# Covering a hydrophobic helical face on EspC

A long, largely apolar surface poses a problem of fit: a binder must displace water along its length while accommodating the polar groups at its edges. The target here, the excreted virulence factor EspC (Type VII ESX diderm) from Phycicoccus, presented such a surface, with aliphatic and aromatic side chains on its helices and charged residues around them.

Target sequence: MTLQADLDALRDDATLWDGVSDALGTARAECAGLTLSAHELTGVADRNGLVALYEQVRSTVATLFDEGSTSTGDVAAALLDVRHQYQTDDEAARRRLAGAWDPK

Starting binder, a three-helix miniprotein of 76 residues: EFAELLRKAKESGSGEEGDAALRRMRRKLSSPELQEAIRALKEELERDGDDDDDDDEVVSKFSKLLSILKSFFFFA

The two are predicted to dock like this:
């Protein structure tokens, strides 16, 4: 509708994707913190590779949440870049028109 | 909550790129190797859960890990 409405929509969309990124980053941190304690690692015999299997799952899941967080954060950043490009193009167009009309 | 936030983000005019990023993550979370590891871990912990108090901490942490996964809809 208006340039300002388009800029506001881009900012609002970037805010939504930053929120998604933050939630996935929190999930990554929670998963990363679910390591087995020294008591769990030294006091329990590793039956059928249980400790290794758990750590494989935990580490892989945390990594995937980190990748999702990063990727969605990049989407938000790209939206703000588009927003800044629209502002820059509008400012340049206004300068060209002002220069043509009043060439100081 | 995350589910509502994600729904709004996907409905936005810019949702296509964000949804693609999430689909890549979901695909990797659904990999046969990870799903088999999760299944095998569930079986081992259910088999052993009654006999060993030290397993209670592993069961608790694994349950929380699964709860986090379920909160993001990518596992279902």

All structures were predicted, and all outcomes computed from their interfaces rather than measured. Each step applied substitutions to the template, the best design at that point, and was compared with it.

## 1. p.Leu5Phe

The substitution p.Leu5Phe was predicted to be neutral, and the starting design remained the template. In binder helix 1, Leu5 had rested against target Leu16, Gly19 and Val20, whereas phenylalanine found no lasting partner. That patch apparently contributed little.

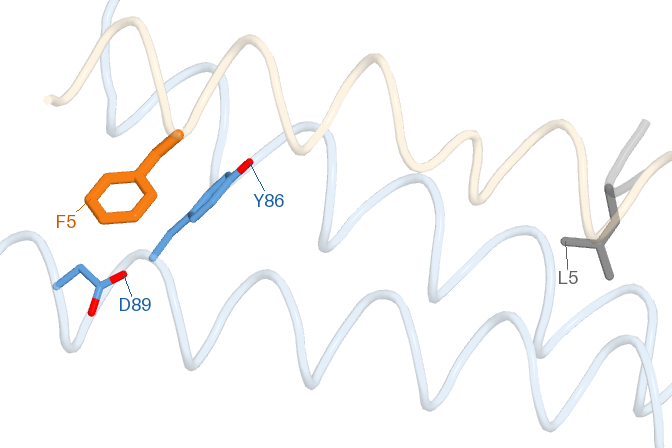
The p.Leu5Phe site with the old binder laid onto the new pose, showing the old side chain in gray, the new in orange, and target Tyr86 and Asp89 in blue. Throughout, dashed lines are the polar contacts of just the one model drawn; a bond that most other predictions lack is treated as absent in the text.

## 2. p.Gly13Arg, p.Ala21Asn, p.Leu34His, p.Lys61Trp

Together, p.Gly13Arg, p.Ala21Asn, p.Leu34His and p.Lys61Trp ranked far worse and were discarded. Binder Leu34 had covered target Val57, Thr60 and Val61, while binder Lys61 had bonded to the backbone of target Thr35 and paired with Glu40. A polar ring on the apolar patch or a bulky indole beside the loop could have been disruptive, but the variant could not be placed reliably, so the cause stayed open.

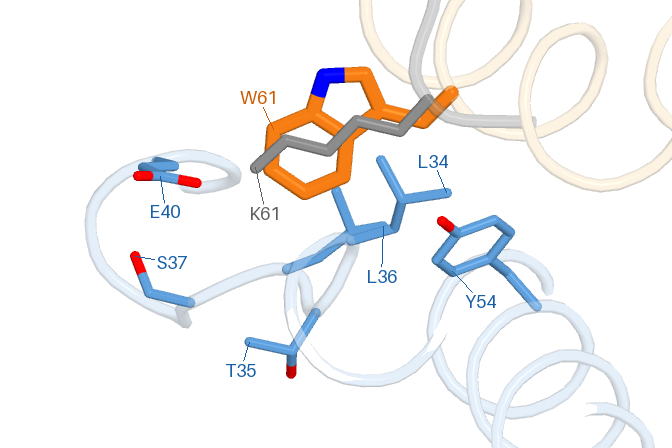
The p.Lys61Trp site with target Leu34, Thr35, Glu40 and Tyr54.

## 3. p.Ser14Ala

Predicted affinity increased with p.Ser14Ala, which entered the template. Ser14, in binder helix 1, had hydrogen-bonded to target Asp13 and touched Leu79; alanine kept only the leucine contact. Nearby, binder Ser12 and the backbone of Ala9 gained hydrogen bonds to target Trp17. A methyl group suits both a helix and an apolar neighbour, and may have let this segment settle more favorably.

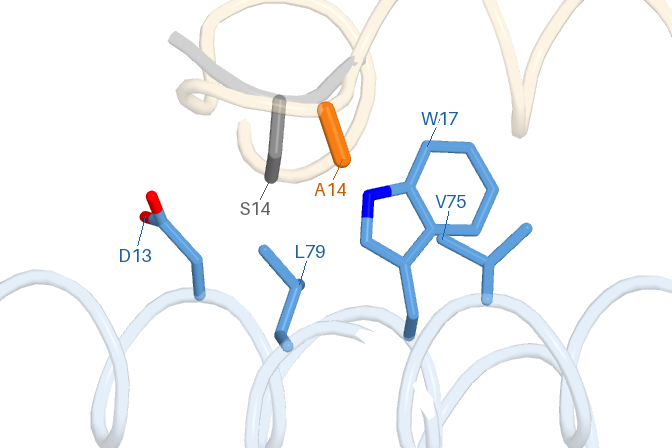
The p.Ser14Ala site with target Asp13, Trp17, Val75 and Leu79.

## 4. p.Phe73Met

With p.Phe73Met the ranking stayed about level, and the template stood. Phe73, late in binder helix 3, had met target Leu24 and Phe65. The more flexible methionine held no consistent contact, and binder Leu69 parted from target Val61 and Phe65. The contacts did not explain why these losses were tolerated.

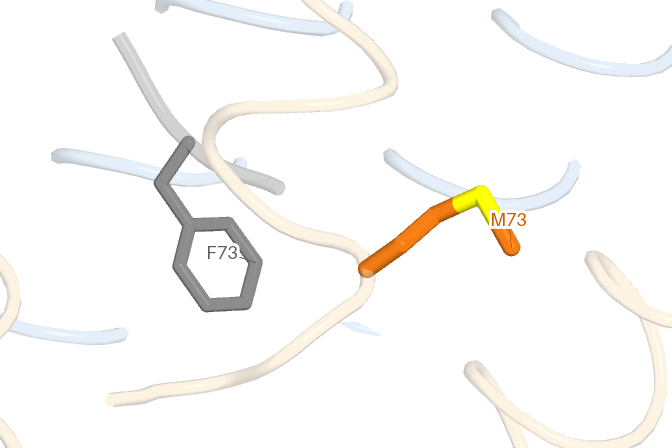
The p.Phe73Met site with the old binder laid onto the new pose and no target residue near enough to draw.

## 5. p.Phe2Leu, p.Ala21Val, p.Asp55Asn, p.Leu65Val

The combination of p.Phe2Leu, p.Ala21Val, p.Asp55Asn and p.Leu65Val left predicted affinity essentially unchanged and was not kept. Binder Val21 extended to target Thr72, but the shortened Val65 lost target Leu34 and Arg58 while retaining Cys31 and Val61. Binder Asn55 reduced a salt bridge with target Arg47 to a hydrogen bond, and binder Leu2 traded target Val20 for Leu24. Gains and losses may have cancelled.

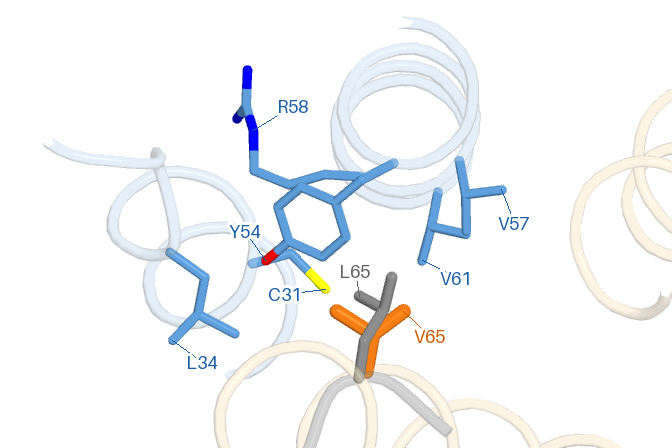
The p.Leu65Val site with target Cys31, Leu34, Arg58 and Val61.

## 6. p.Phe2Val, p.Gly13His, p.Met25Gln, p.Phe73Tyr

By the model, p.Phe2Val, p.Gly13His, p.Met25Gln and p.Phe73Tyr made the design less likely to bind, and the set was dropped. Met25 of binder helix 1 had lain among target Leu24, Leu64, Phe65 and Gly68; glutamine met only Glu67 and Gly68, as might be expected of an amide avoiding hydrocarbon. Binder Val2 and Tyr73 also gave up apolar contacts. These losses together probably outweighed a new hydrogen bond from binder His13 to target Asp13.

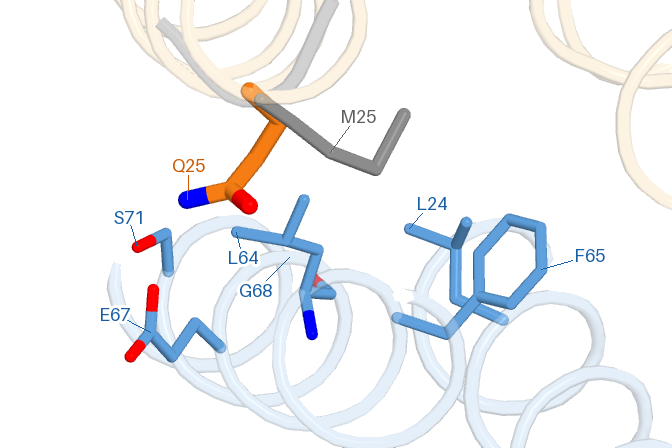
The p.Met25Gln site with target Leu24, Leu64, Phe65, Glu67 and Gly68.

## 7. p.Leu41Trp

The single substitution p.Leu41Trp was predicted to be deleterious, so leucine stayed. From binder helix 2, both side chains touched target Leu50, Leu53 and Tyr54. The larger indole thus reached no new partner, and binder Leu69 lost target Phe65. Although binder helix 1 gained contacts, the added bulk may have disturbed the seating of the other helices.

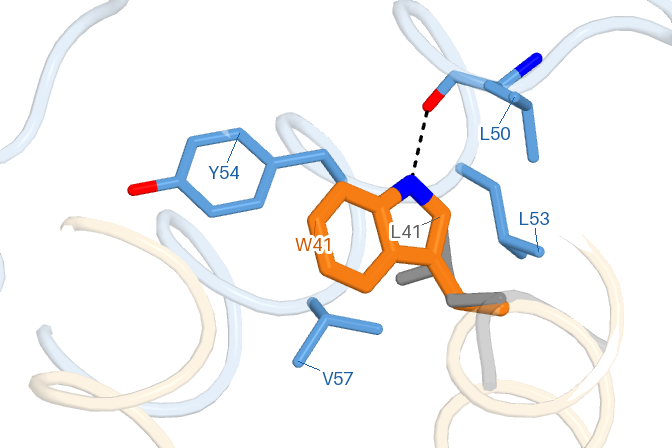
The p.Leu41Trp site with target Leu50, Leu53, Tyr54 and Val57.

## 8. p.Ala9Val, p.Gly18Lys, p.Asp48Arg, p.Lys61Ile

After p.Ala9Val, p.Gly18Lys, p.Asp48Arg and p.Lys61Ile, predicted affinity decreased sharply, and none was retained. Binder Ile61 added apolar contact with target Leu36 and Tyr54 but, lacking an amino group, forfeited the bonds to Thr35 and Glu40. In binder helix 1, Lys18 formed a salt bridge with target Asp13, yet the hydrogen bonds to target Trp17 disappeared, perhaps through crowding where glycine and alanine had been. Either region could have contributed.

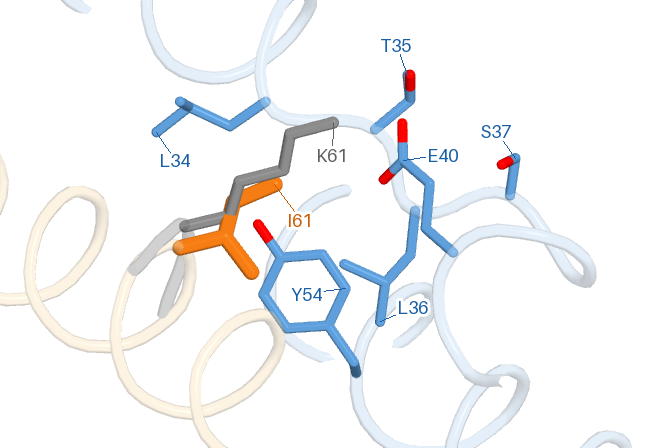
The p.Lys61Ile site with target Thr35, Leu36, Glu40 and Tyr54.

## 9. p.Arg24Ala, p.Leu29Asp, p.Ile38Thr, p.Lys61Arg

The design carrying p.Arg24Ala, p.Leu29Asp, p.Ile38Thr and p.Lys61Arg ranked far worse and was set aside. Binder Leu29 had covered target Val61 and Leu64; aspartate only grazed Leu64, and binder Leu34 lost target Val57 and Val61. Binder Arg61 preserved lysine's polar bonds, and positions 24 and 38 had been marginal contacts. Suspicion therefore fell on the carboxylate, which is costly to dehydrate against hydrocarbon, although its effect was not isolated.

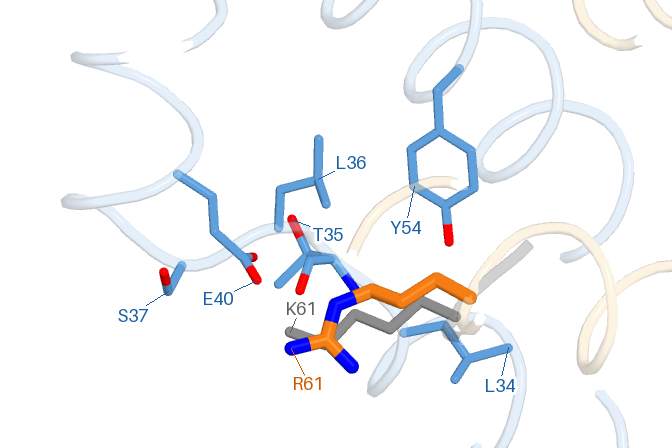
The p.Lys61Arg site with target Leu34, Thr35, Leu36 and Glu40.

## 10. p.Ala9Val, p.Ala37Gln, p.Leu45Tyr, p.Phe62Tyr

Jointly, p.Ala9Val, p.Ala37Gln, p.Leu45Tyr and p.Phe62Tyr were predicted to be deleterious, leaving the template in place. Leu45 of binder helix 2 had leaned on target Leu50, while tyrosine there made no stable contact. As in step 8, a design containing Val9 lost the hydrogen bonds to target Trp17. New contacts from binder Gln37 to target Gln56 and binder Tyr62 to target Leu50 apparently did not compensate.

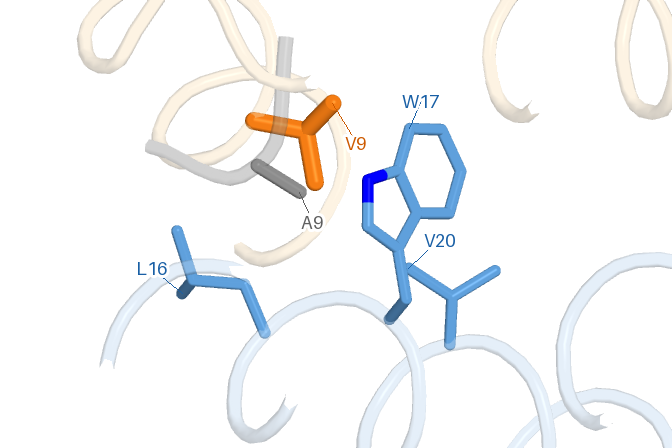
The p.Ala9Val site with target Leu16, Trp17 and Val20.

## 11. p.Lys61Arg

On its own, p.Lys61Arg ranked about the same and was not adopted. Arginine hydrogen-bonded to the backbone of target Leu34 and Thr35 and reached Leu36 and Tyr54, though without the Glu40 salt bridge. Either long, basic side chain seemed able to serve this loop, which implicated the other substitutions in step 9.

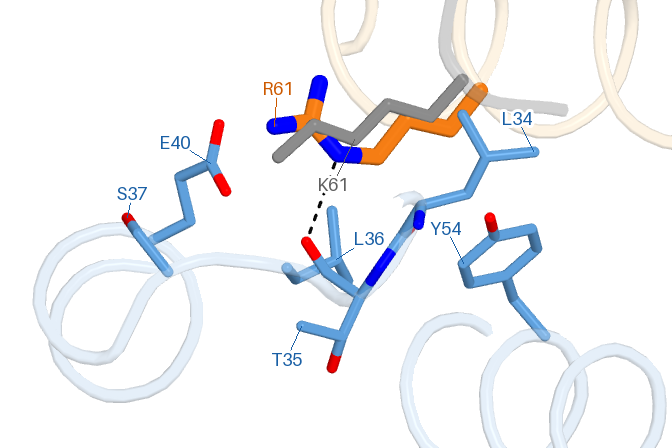
The p.Lys61Arg site with target Leu34, Thr35, Glu40 and Tyr54.

## 12. p.Leu6Gly, p.Asp19Leu, p.Ala21Val, p.Val58Ile

The substitutions p.Leu6Gly, p.Asp19Leu, p.Ala21Val and p.Val58Ile were together predicted to be beneficial, and all joined the template. In binder helix 3, Val58 had touched only target Leu36; isoleucine, one carbon larger, also reached Leu50 and Tyr54. Binder Leu19 lay against target Trp17, which aspartate had scarcely met, and binder Val21 spanned target Ser71 and Thr72. Binder position 6 had no regular partner before or after.

Broader apolar coverage was the likely benefit, but no single substitution could be credited. Val21 had also appeared in the neutral step 5.

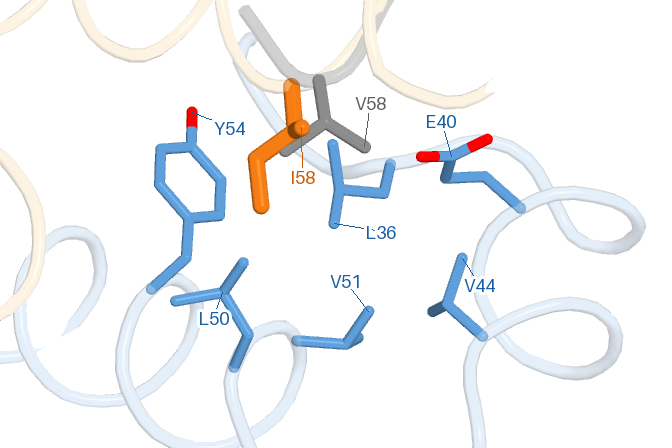
The p.Val58Ile site with target Leu36, Leu50 and Tyr54.

## 13. p.Ala3Gly, p.Ala9Lys, p.Glu57His, p.Lys64Trp

With p.Ala3Gly, p.Ala9Lys, p.Glu57His and p.Lys64Trp, the design was about as likely to bind, by the model, and the template was unchanged. Binder His57 removed a negative charge near target Glu40 but sacrificed hydrogen bonds to Ser37, possibly an even trade, while binder Lys61 regained its Glu40 salt bridge. Binder Trp64 met target Leu34 just as lysine had, and binder positions 3 and 9 stayed unengaged.

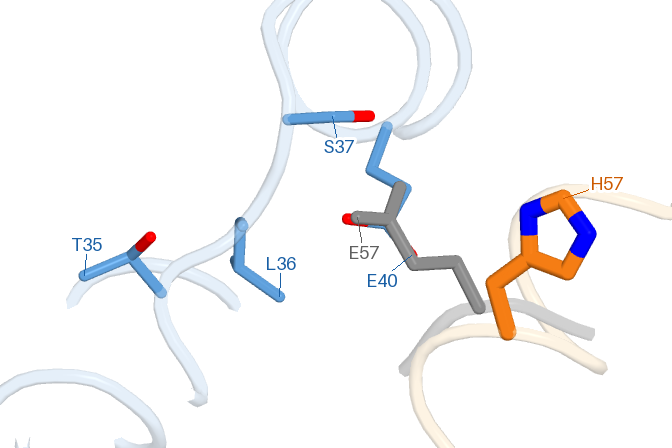
The p.Glu57His site with target Thr35, Leu36, Ser37 and Glu40.

## 14. p.Ala37Gln

The substitution p.Ala37Gln was predicted to be neutral and was not carried forward. Glutamine in binder helix 2 kept alanine's contact with target Leu53 and added Val57, while binder Leu34 lost target Val61. This tolerance suggested that Gln37 had not driven the decline in step 10, although the template had since changed.

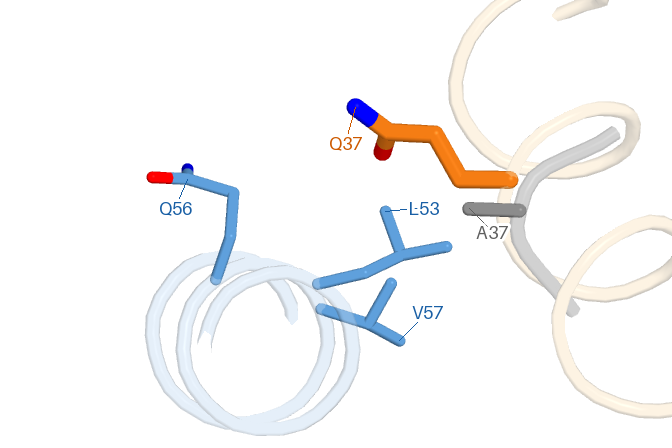
The p.Ala37Gln site with target Leu53, Gln56 and Val57.

## 15. p.Leu29Val

With p.Leu29Val, predicted affinity decreased, and leucine was retained. At the end of binder helix 1, it had bridged target Val61 and Leu64, whereas the shorter valine reached only Leu64. Binder Leu34 and Leu41 also lost target Val57. Hydrophobicity alone seemed insufficient: as step 9 had hinted, this position probably needed an apolar side chain with enough reach.

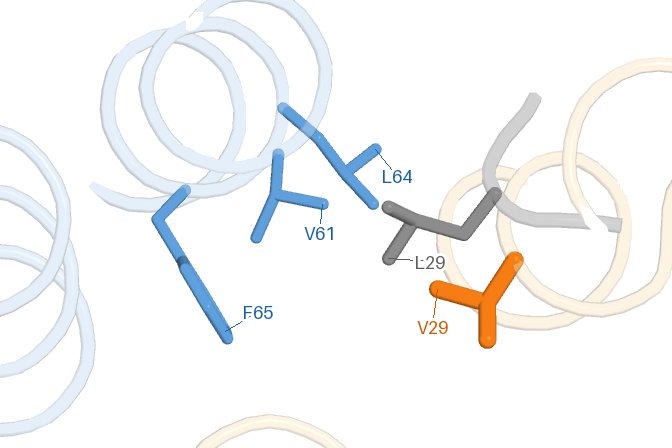
The p.Leu29Val site with target Val61, Leu64 and Phe65.

## 16. p.Arg7Gln, p.Lys10His, p.Leu41Ile, p.Glu57Asp

The set p.Arg7Gln, p.Lys10His, p.Leu41Ile and p.Glu57Asp ranked about level with the template and did not replace it. Binder Ile41 preserved contact with target Leu50, Leu53, Tyr54 and Val57, consistent with size having been tryptophan's drawback. Binder Asp57 lost the hydrogen bonds to target Ser37 and remained near Glu40, while binder Lys61 paired with that glutamate. Binder positions 7 and 10 did not engage the target.

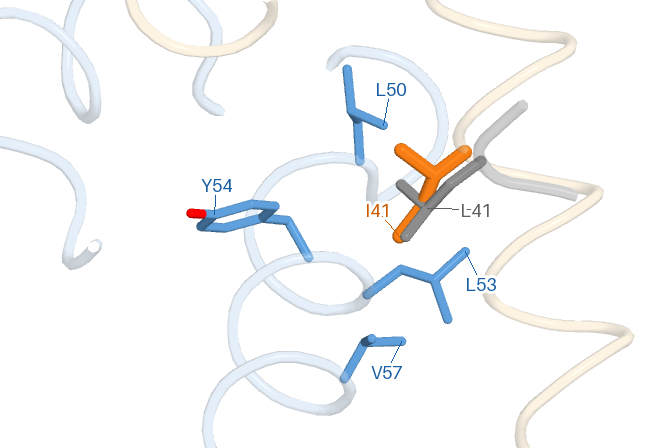
The p.Leu41Ile site with target Leu50, Leu53, Tyr54 and Val57.

## The resulting design

The best design came from step 12. It carried p.Leu6Gly, p.Ser14Ala, p.Asp19Leu, p.Ala21Val and p.Val58Ile, ranked far better than the start, and had a confidently predicted interface.

Final sequence: EFAELGRKAKESGAGEEGLAVLRRMRRKLSSPELQEAIRALKEELERDGDDDDDDDEIVSKFSKLLSILKSFFFFA

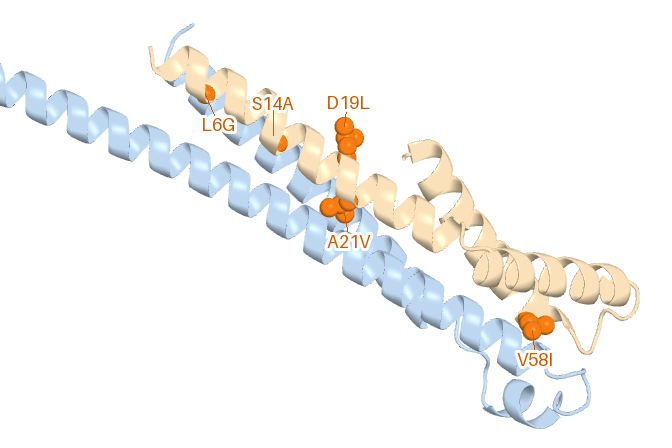
The whole final complex, with the target pale blue, the binder pale orange, and side chains that differ from the start as orange spheres.

## What the predictions favored

The predictions favored a continuous apolar face built from closely fitting side chains. At its centre, binder Met25, Leu29 and Leu34 covered target Leu24, Val57, Val61, Leu64 and Phe65, alongside binder Leu65, Ile68, Leu69 and Phe72. Target Leu50 and Tyr54 were well served by leucine or isoleucine at binder position 41 and isoleucine at 58. At the other end, alanine was preferred to serine at binder position 14, beside target Leu79, while binder Leu19 and Val21, like Ile58, were supported only as part of a group. At the polar edge, lysine or arginine at binder position 61 supplied hydrogen bonding to the target's loop backbone.

The predictions disfavored shortening binder Leu29 to valine or enlarging Leu41 to tryptophan. Less certainly, since these substitutions came in combinations, they argued against polar or charged residues at binder positions 25, 29 and 34, and against hydrophobic replacements for the basic residue at 61.